User: The target is proteasome assembly chaperone 3 from Entelegynae spiders, possibly just one domain of it.

Target sequence: MKDIEQRWDISSKTGKGVVGGRCTEIAVTEFRNKYFIIITDCGKIGSMVQVQMENSSGETICNSKVLFGIDKPEVLAVASSLAEICKFRKTVVFGLSLKLYSGQTVKELKDLLIEVIGAEQST

Starting binder, an 87-residue minibinder: MSSRKDELIKEVAEILDDLSDELQDDILELVIILFDALAGVPEISPEAEKAVAKALRGVFKNYGNSDDADKKIKKIIKALKKIVKQQ

Co-folded model of the target and the binder:
Amino acid sequence: MKDIEQRWDISSKTGKGVVGGRCTEIAVTEFRNKYFIIITDCGKIGSMVQVQMENSSGETICNSKVLFGIDKPEVLAVASSLAEICKFRKTVVFGLSLKLYSGQTVKELKDLLIEVIGAEQST
Amino acid sequence: MSSRKDELIKEVAEILDDLSDELQDDILELVIILFDALAGVPEISPEAEKAVAKALRGVFKNYGNSDDADKKIKKIIKALKKIVKQQ
Repeated sequence: MKDIEQRWDISSKTGKGVVGGRCTEIAVTEFRNKYFIIITDCGKIGSMVQVQMENSSGETICNSKVLFGIDKPEVLAVASSLAEICKFRKTVVFGLSLKLYSGQTVKELKDLLIEVIGAEQST
Repeated sequence: MSSRKDELIKEVAEILDDLSDELQDDILELVIILFDALAGVPEISPEAEKAVAKALRGVFKNYGNSDDADKKIKKIIKALKKIVKQQ
């Protein structure tokens, strides 16, 4: 007999805020084996970035790479920083498209992302 | 690479046959990511379907392509649902 409560349900949460002076949307979808996080101020997926969190020698190490799209160090830095700050326990795949990638961008995105993750989702 | 994964890739490549090589490659890579993400999932919820559609549409927008994008996205999601149903 199938146990209804042992199914893994995909959850998705969204939110909007101002990042770098631009209206920015975040969508966080949790799958069984990864998070899928879209962050865009223009509706595009400019870069798809995978971040894997690994614990090696007592350190948490982010292994990140651009899967496709714009391949710039600042994109990887923003993705890695967000994953580390939010302490995701699964691989994170980011879809990122922002006008500006900076340390201030990370601070503003962190606040918005934490707010989105903590938001209740209508089901 | 599983046989269901290969089947999905072939079906999606056919849907995308009239698009540039770069757009095809990016959509296919996203489809592979989604195939992996959907492992062990019994069905695609409406919320997840919406998120998948948003991601696919975002990739089409990278190339300024909106011609028939919604039709292709619906077909890709249908292919993903078929794969999920088979597992």

What is the site like?

Reply: The binder's second and third helices cover hydrophobic strand residues of the target, including I10, F31, F36, L67 and F68. Target K34 offers a charge, and the loop around target I45 offers backbone hydrogen bonds. All structures here are computed, so every effect on binding is a prediction, not a measurement.

User: The first trial combines D26G and D36N in helix 2. Binder D26 rests on target F68, while D36 hydrogen-bonds to target N33 through backbone and forms a salt bridge with target K34. What happens?

Reply: The pair is predicted to impair binding. G26 hardly reaches target F68, and N36 keeps the hydrogen bond without the salt bridge. Contacts with target R7, K44 and L67 also go. Either edit could be responsible.

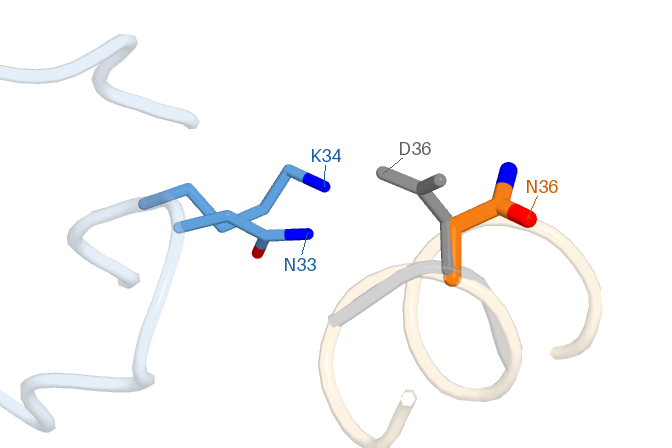
Binder D36N beside target N33 and K34, with the old side chain gray, the new one orange and target residues blue. Only one of the repeated predictions is pictured each time, with dashes for its possible hydrogen bonds; only those that persist from model to model count as bonds in the text.

User: What about N62I? In helix 3, binder N62 touches target I45 and hydrogen-bonds to its backbone.

Reply: A large predicted loss, with no reliable bound arrangement. Isoleucine's side chain cannot hydrogen-bond, which may be the problem.

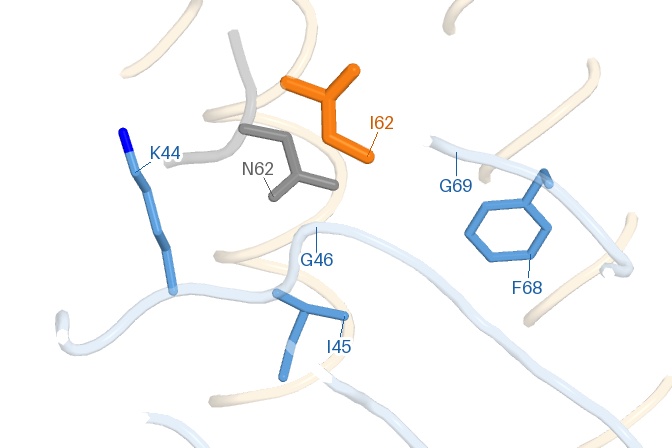
N62I near target K44, I45, G46 and F68.

User: Next come D36E and N62L, changing the binder's links to target N33 and K34 and to target I45.

Reply: Together they are expected to reduce affinity sharply, and the binder's placement becomes uncertain. Glutamate lengthens the acid and leucine removes the amide, but their effects are not separated here.

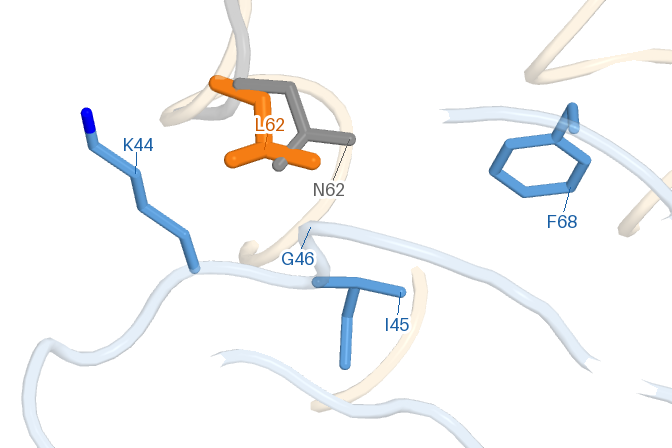
N62L overlaid on the earlier pose, near target I45 and G46.

User: Suppose N62K puts a long, charged hydrogen-bond donor against target I45.

Reply: That is predicted to be very harmful, with no dependable complex. Lysine may be too long to reach the backbone as asparagine does, and it brings positive charge near target K44.

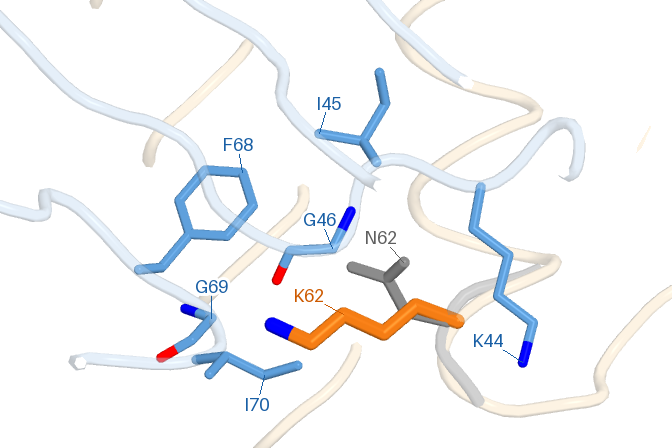
N62K overlaid on the earlier pose, near target K44, I45 and G46.

User: Binder A55, in helix 3, sits against target F36. How does A55D fare?

Reply: It is predicted to impair binding severely, leaving the docking unresolved. Burying a carboxylate among hydrophobic residues probably costs it water without supplying a partner.

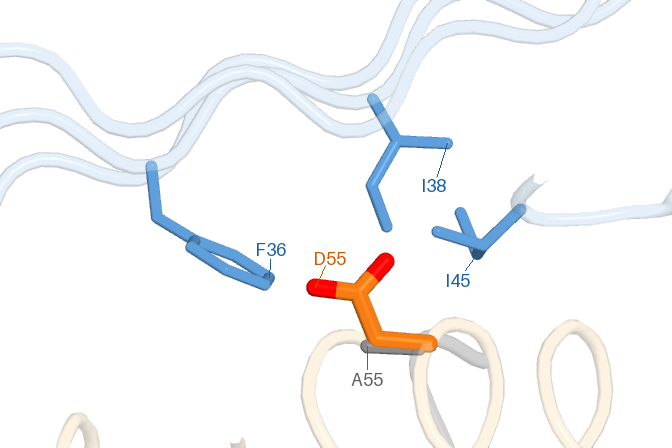
A55D overlaid on the earlier pose, near target F36, I38 and I45.

User: And D36N alone, at the binder's contact with target N33 and K34?

Reply: The predicted loss is large, and no convincing pose emerges. Asparagine has a similar shape but no charge, suggesting that the salt bridge matters. The contacts don't explain why this edit fares less badly alongside D26G.

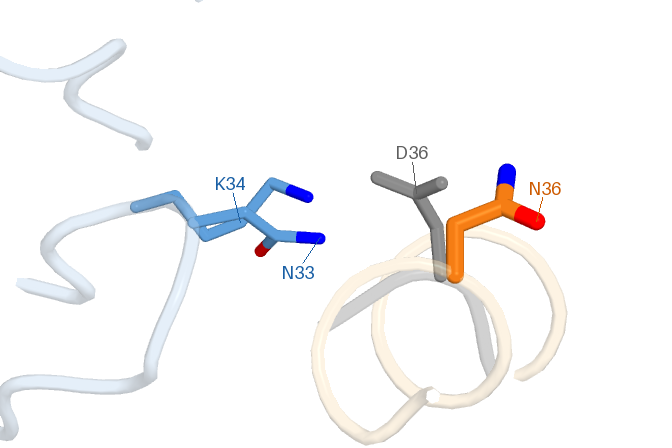
D36N overlaid on the earlier pose, beside target N33 and K34.

User: N62V puts a short, branched side chain where the binder bonds to target I45. What follows?

Reply: Affinity is expected to fall steeply, again without a trustworthy placement. Valine is compact, so the missing amide seems a likelier cause than length.

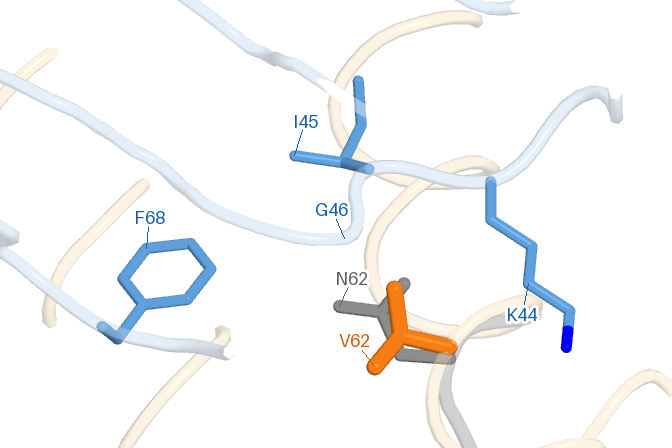
N62V overlaid on the earlier pose, near target I45 and G46.

User: What does D36E do by itself, keeping the charge that faces target K34?

Reply: It is predicted to be harmful, though less so than D36N alone. E36 only grazes target N33 and K34, losing the hydrogen bond and salt bridge. The position apparently needs aspartate's reach as well as its charge.

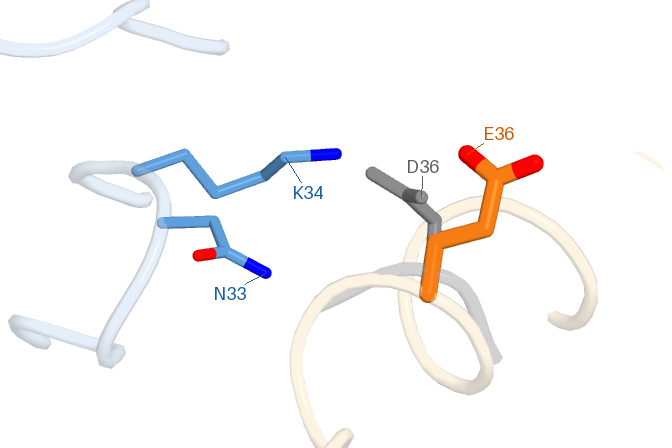
D36E beside target N33 and K34.

User: Now A48F and G58L, both in helix 3. Binder A48 touches target I10, and G58 shares a backbone-to-backbone hydrogen bond with target I45.

Reply: This combination gives a large predicted loss. F48 spreads over target I10, T29 and F31, and binder L34 meets target F36. However, L58 loses the backbone bond and merely brushes target I38 and T40, while binder D36 loses its bond to target N33. The added bulk may shift the binder, though neither edit is isolated.

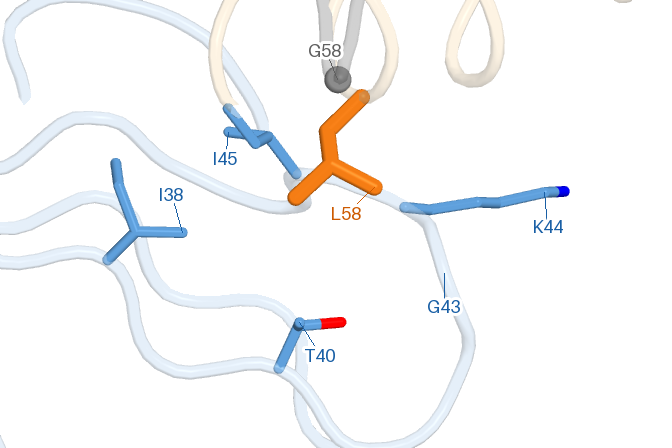
G58L near target I38, T40, K44 and I45.

User: How about L38V with G58A? Binder L38, in helix 2, leans on target F31, and G58 makes that backbone bond to target I45.

Reply: They are predicted to impair binding greatly. V38 still touches target F31, while A58 contacts target K44 and I45 without the backbone bond. Binder E29, L30 and K54 lose contact with target L67, F68 and I38, respectively. Either edit might disturb how the helices sit.

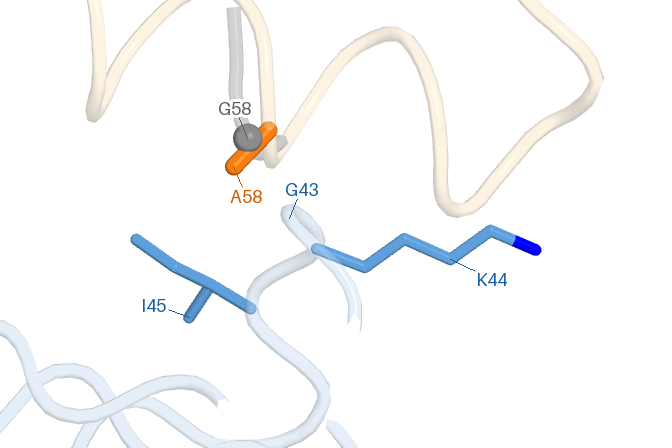
G58A near target G43, K44 and I45.

User: The next trial pairs D36N, at the salt bridge to target K34, with K61R. Binder K61 lies against target K44.

Reply: Affinity is expected to drop substantially, and the model finds no clear pose. D36N does that alone, so little can be inferred about arginine.

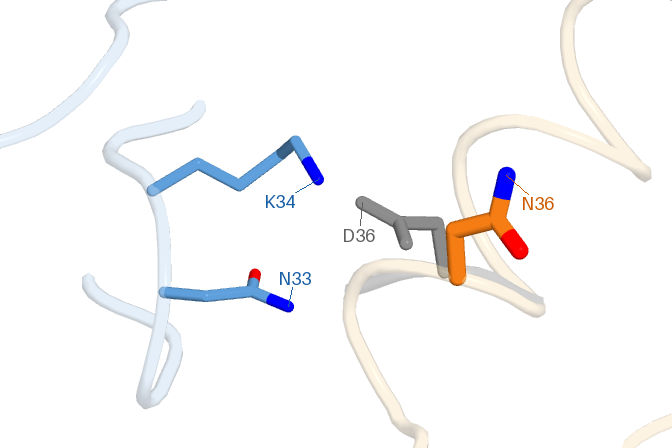
D36N overlaid on the earlier pose, beside target N33 and K34.

User: What if G58D adds an acid where the binder's backbone bonds to target I45?

Reply: It is predicted to be harmless but brings no clear gain, so it is not kept. D58 retains the backbone bond and touches target K44 and I45, while binder E29 and K61 lose contact with target L67 and K44. Keeping that bond may matter more than having glycine.

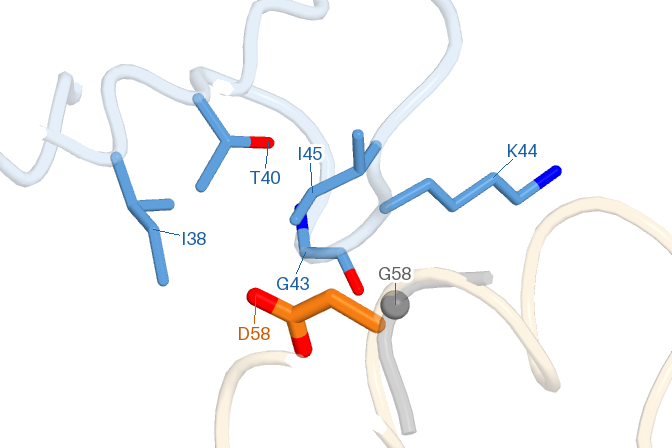
G58D near target G43, K44 and I45.

User: And N62D, swapping the amide that bonds to target I45 for an acid?

Reply: A heavy predicted loss, with no credible docking. Aspartate matches the size but lacks the side-chain NH2, suggesting that asparagine donates a hydrogen bond to the target backbone.

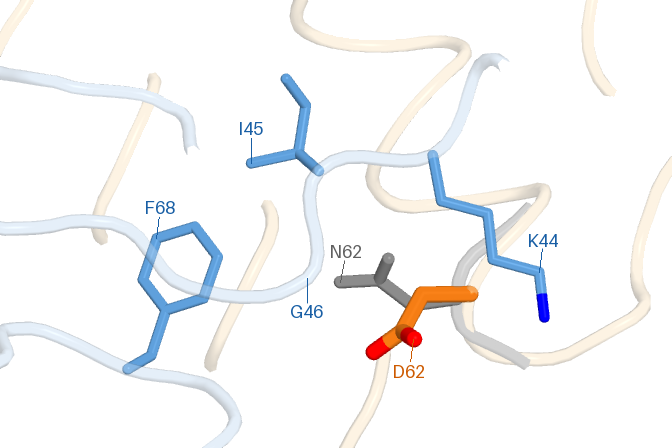
N62D overlaid on the earlier pose, near target I45 and G46.

User: K61D reverses the charge of the binder residue lying against target K44. What is the result?

Reply: It is expected to reduce affinity. D61 scarcely reaches target G43 and K44 and forms no salt bridge. Lysine's long carbon chain probably supplies packing that a short acid cannot.

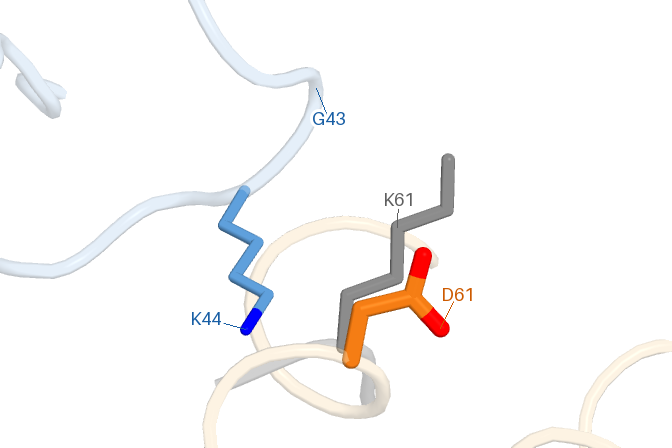
K61D beside target G43 and K44.

User: What about A48V, enlarging the binder residue that touches target I10?

Reply: It is predicted to improve binding, and this becomes the best design so far. V48 contacts both target I10 and F31, and binder P42 shifts from target R7 to W8. A little more hydrophobic volume seems to fill space between the partners.

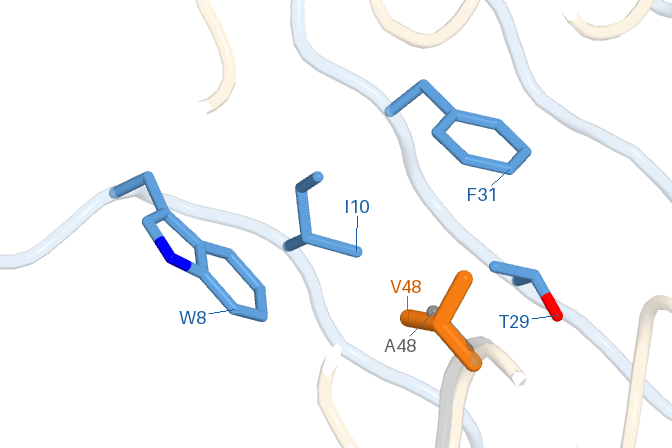
A48V among target W8, I10, T29 and F31.

User: With V48 in place, the next edit is L34R. Binder L34, in helix 2, makes only glancing contact with target F31.

Reply: It is predicted to be highly harmful, and no reliable complex forms in the model. Despite leucine's slight contact, a long, charged replacement may fit poorly by this hydrophobic patch or upset the binder's own packing.

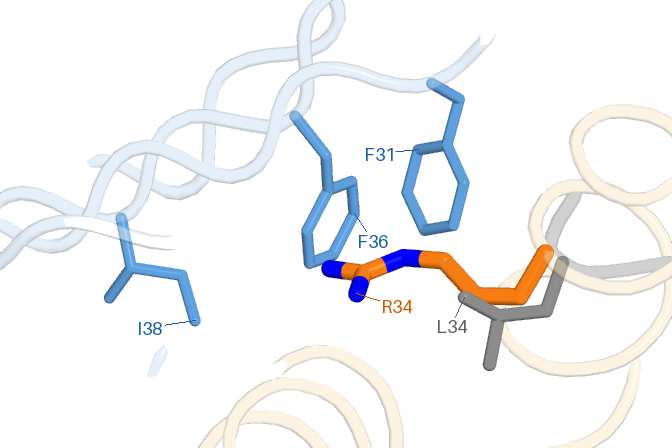
L34R overlaid on the earlier pose, near target F31, F36 and I38.

User: Then V41E with K54H? Binder V41, in the loop between helices 2 and 3, touches target I10. Binder K54 forms a salt bridge with target E25 and rests on target I38.

Reply: The pair is a predicted gain, and both edits join V48 in the best design so far. E41 still touches target I10 and adds a salt bridge to target R32, while H54 only skims target E25, A27 and I38. Binder I33 now meets target M48, and binder E47 touches target S12 and bonds to its backbone. Binder P42 and V48 lose contact with target W8 and F31. The new polar contacts may outweigh the losses, but neither edit can be credited alone.

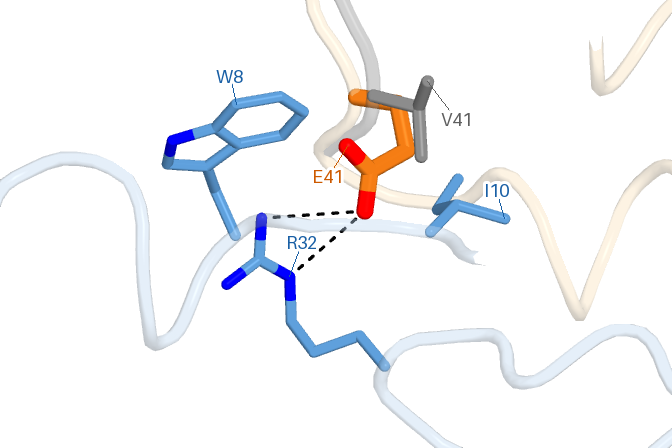
V41E near target W8, I10 and R32.

User: In this design, binder N62 hydrogen-bonds to the backbone of target I45 and G46 and touches G46. What does N62F do?

Reply: Affinity is expected to decline sharply. F62 lies against target I45 and G46 without the hydrogen bonds, and binder I33 loses target M48. Packing apparently cannot replace the amide.

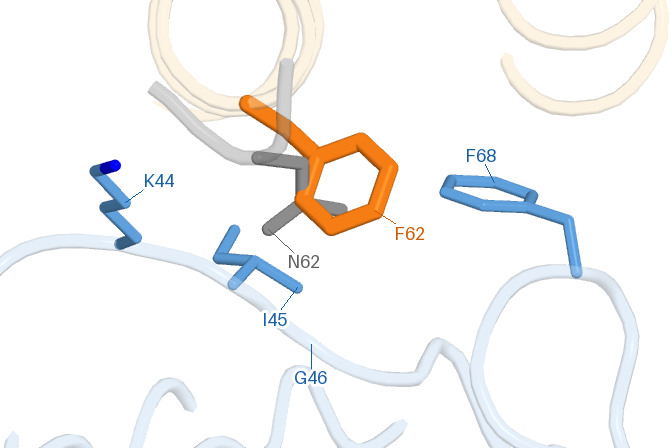
N62F near target K44, I45, G46 and F68.

User: And A37G? Binder A37, in helix 2, nestles against target F31 and K34.

Reply: Predicted binding is about unchanged, and the edit is not kept. G37 makes only faint contacts, but binder L34 settles on target F31 and F36, and binder I33 gains a backbone hydrogen bond with target K34. These may offset the lost methyl group.

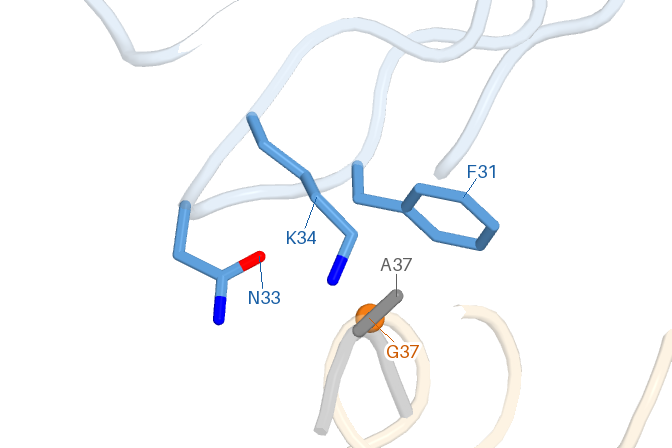
A37G near target F31, N33 and K34.

User: Which design is best overall, and what does this target want?

Reply: The best carries V41E, A48V and K54H, a large predicted gain over the start, with a confidently modelled interface.

Final sequence: MSSRKDELIKEVAEILDDLSDELQDDILELVIILFDALAGEPEISPEVEKAVAHALRGVFKNYGNSDDADKKIKKIIKALKKIVKQQ

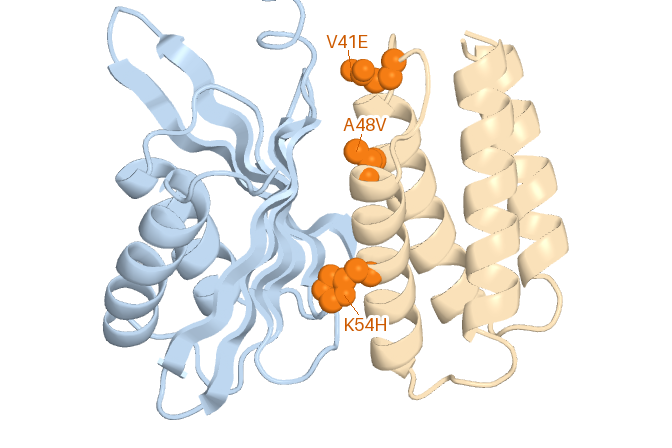
The final complex, with the target pale blue, the binder pale orange and the changed side chains as orange spheres.

The predictions favor hydrophobic cover for the target's strands: binder L30 and A55 on target F36, L38 on target F31, I33 on target M48, L67 and V93, and V59 on target I45 and F68. At binder position 48, they prefer valine to alanine against target I10.

They also favor precisely placed polar groups: binder N62 for the backbone of target I45 and G46, and binder D36 for target K34. Binder 58 should keep its backbone bond to target I45, as glycine and aspartate do, and lysine suits binder 61 better than aspartate. Binder E41 pairs with target R32, though its benefit is predicted only together with H54.

The predictions argue against aspartate at binder 55, arginine at 34, neutralizing or lengthening D36, and every replacement tried for N62.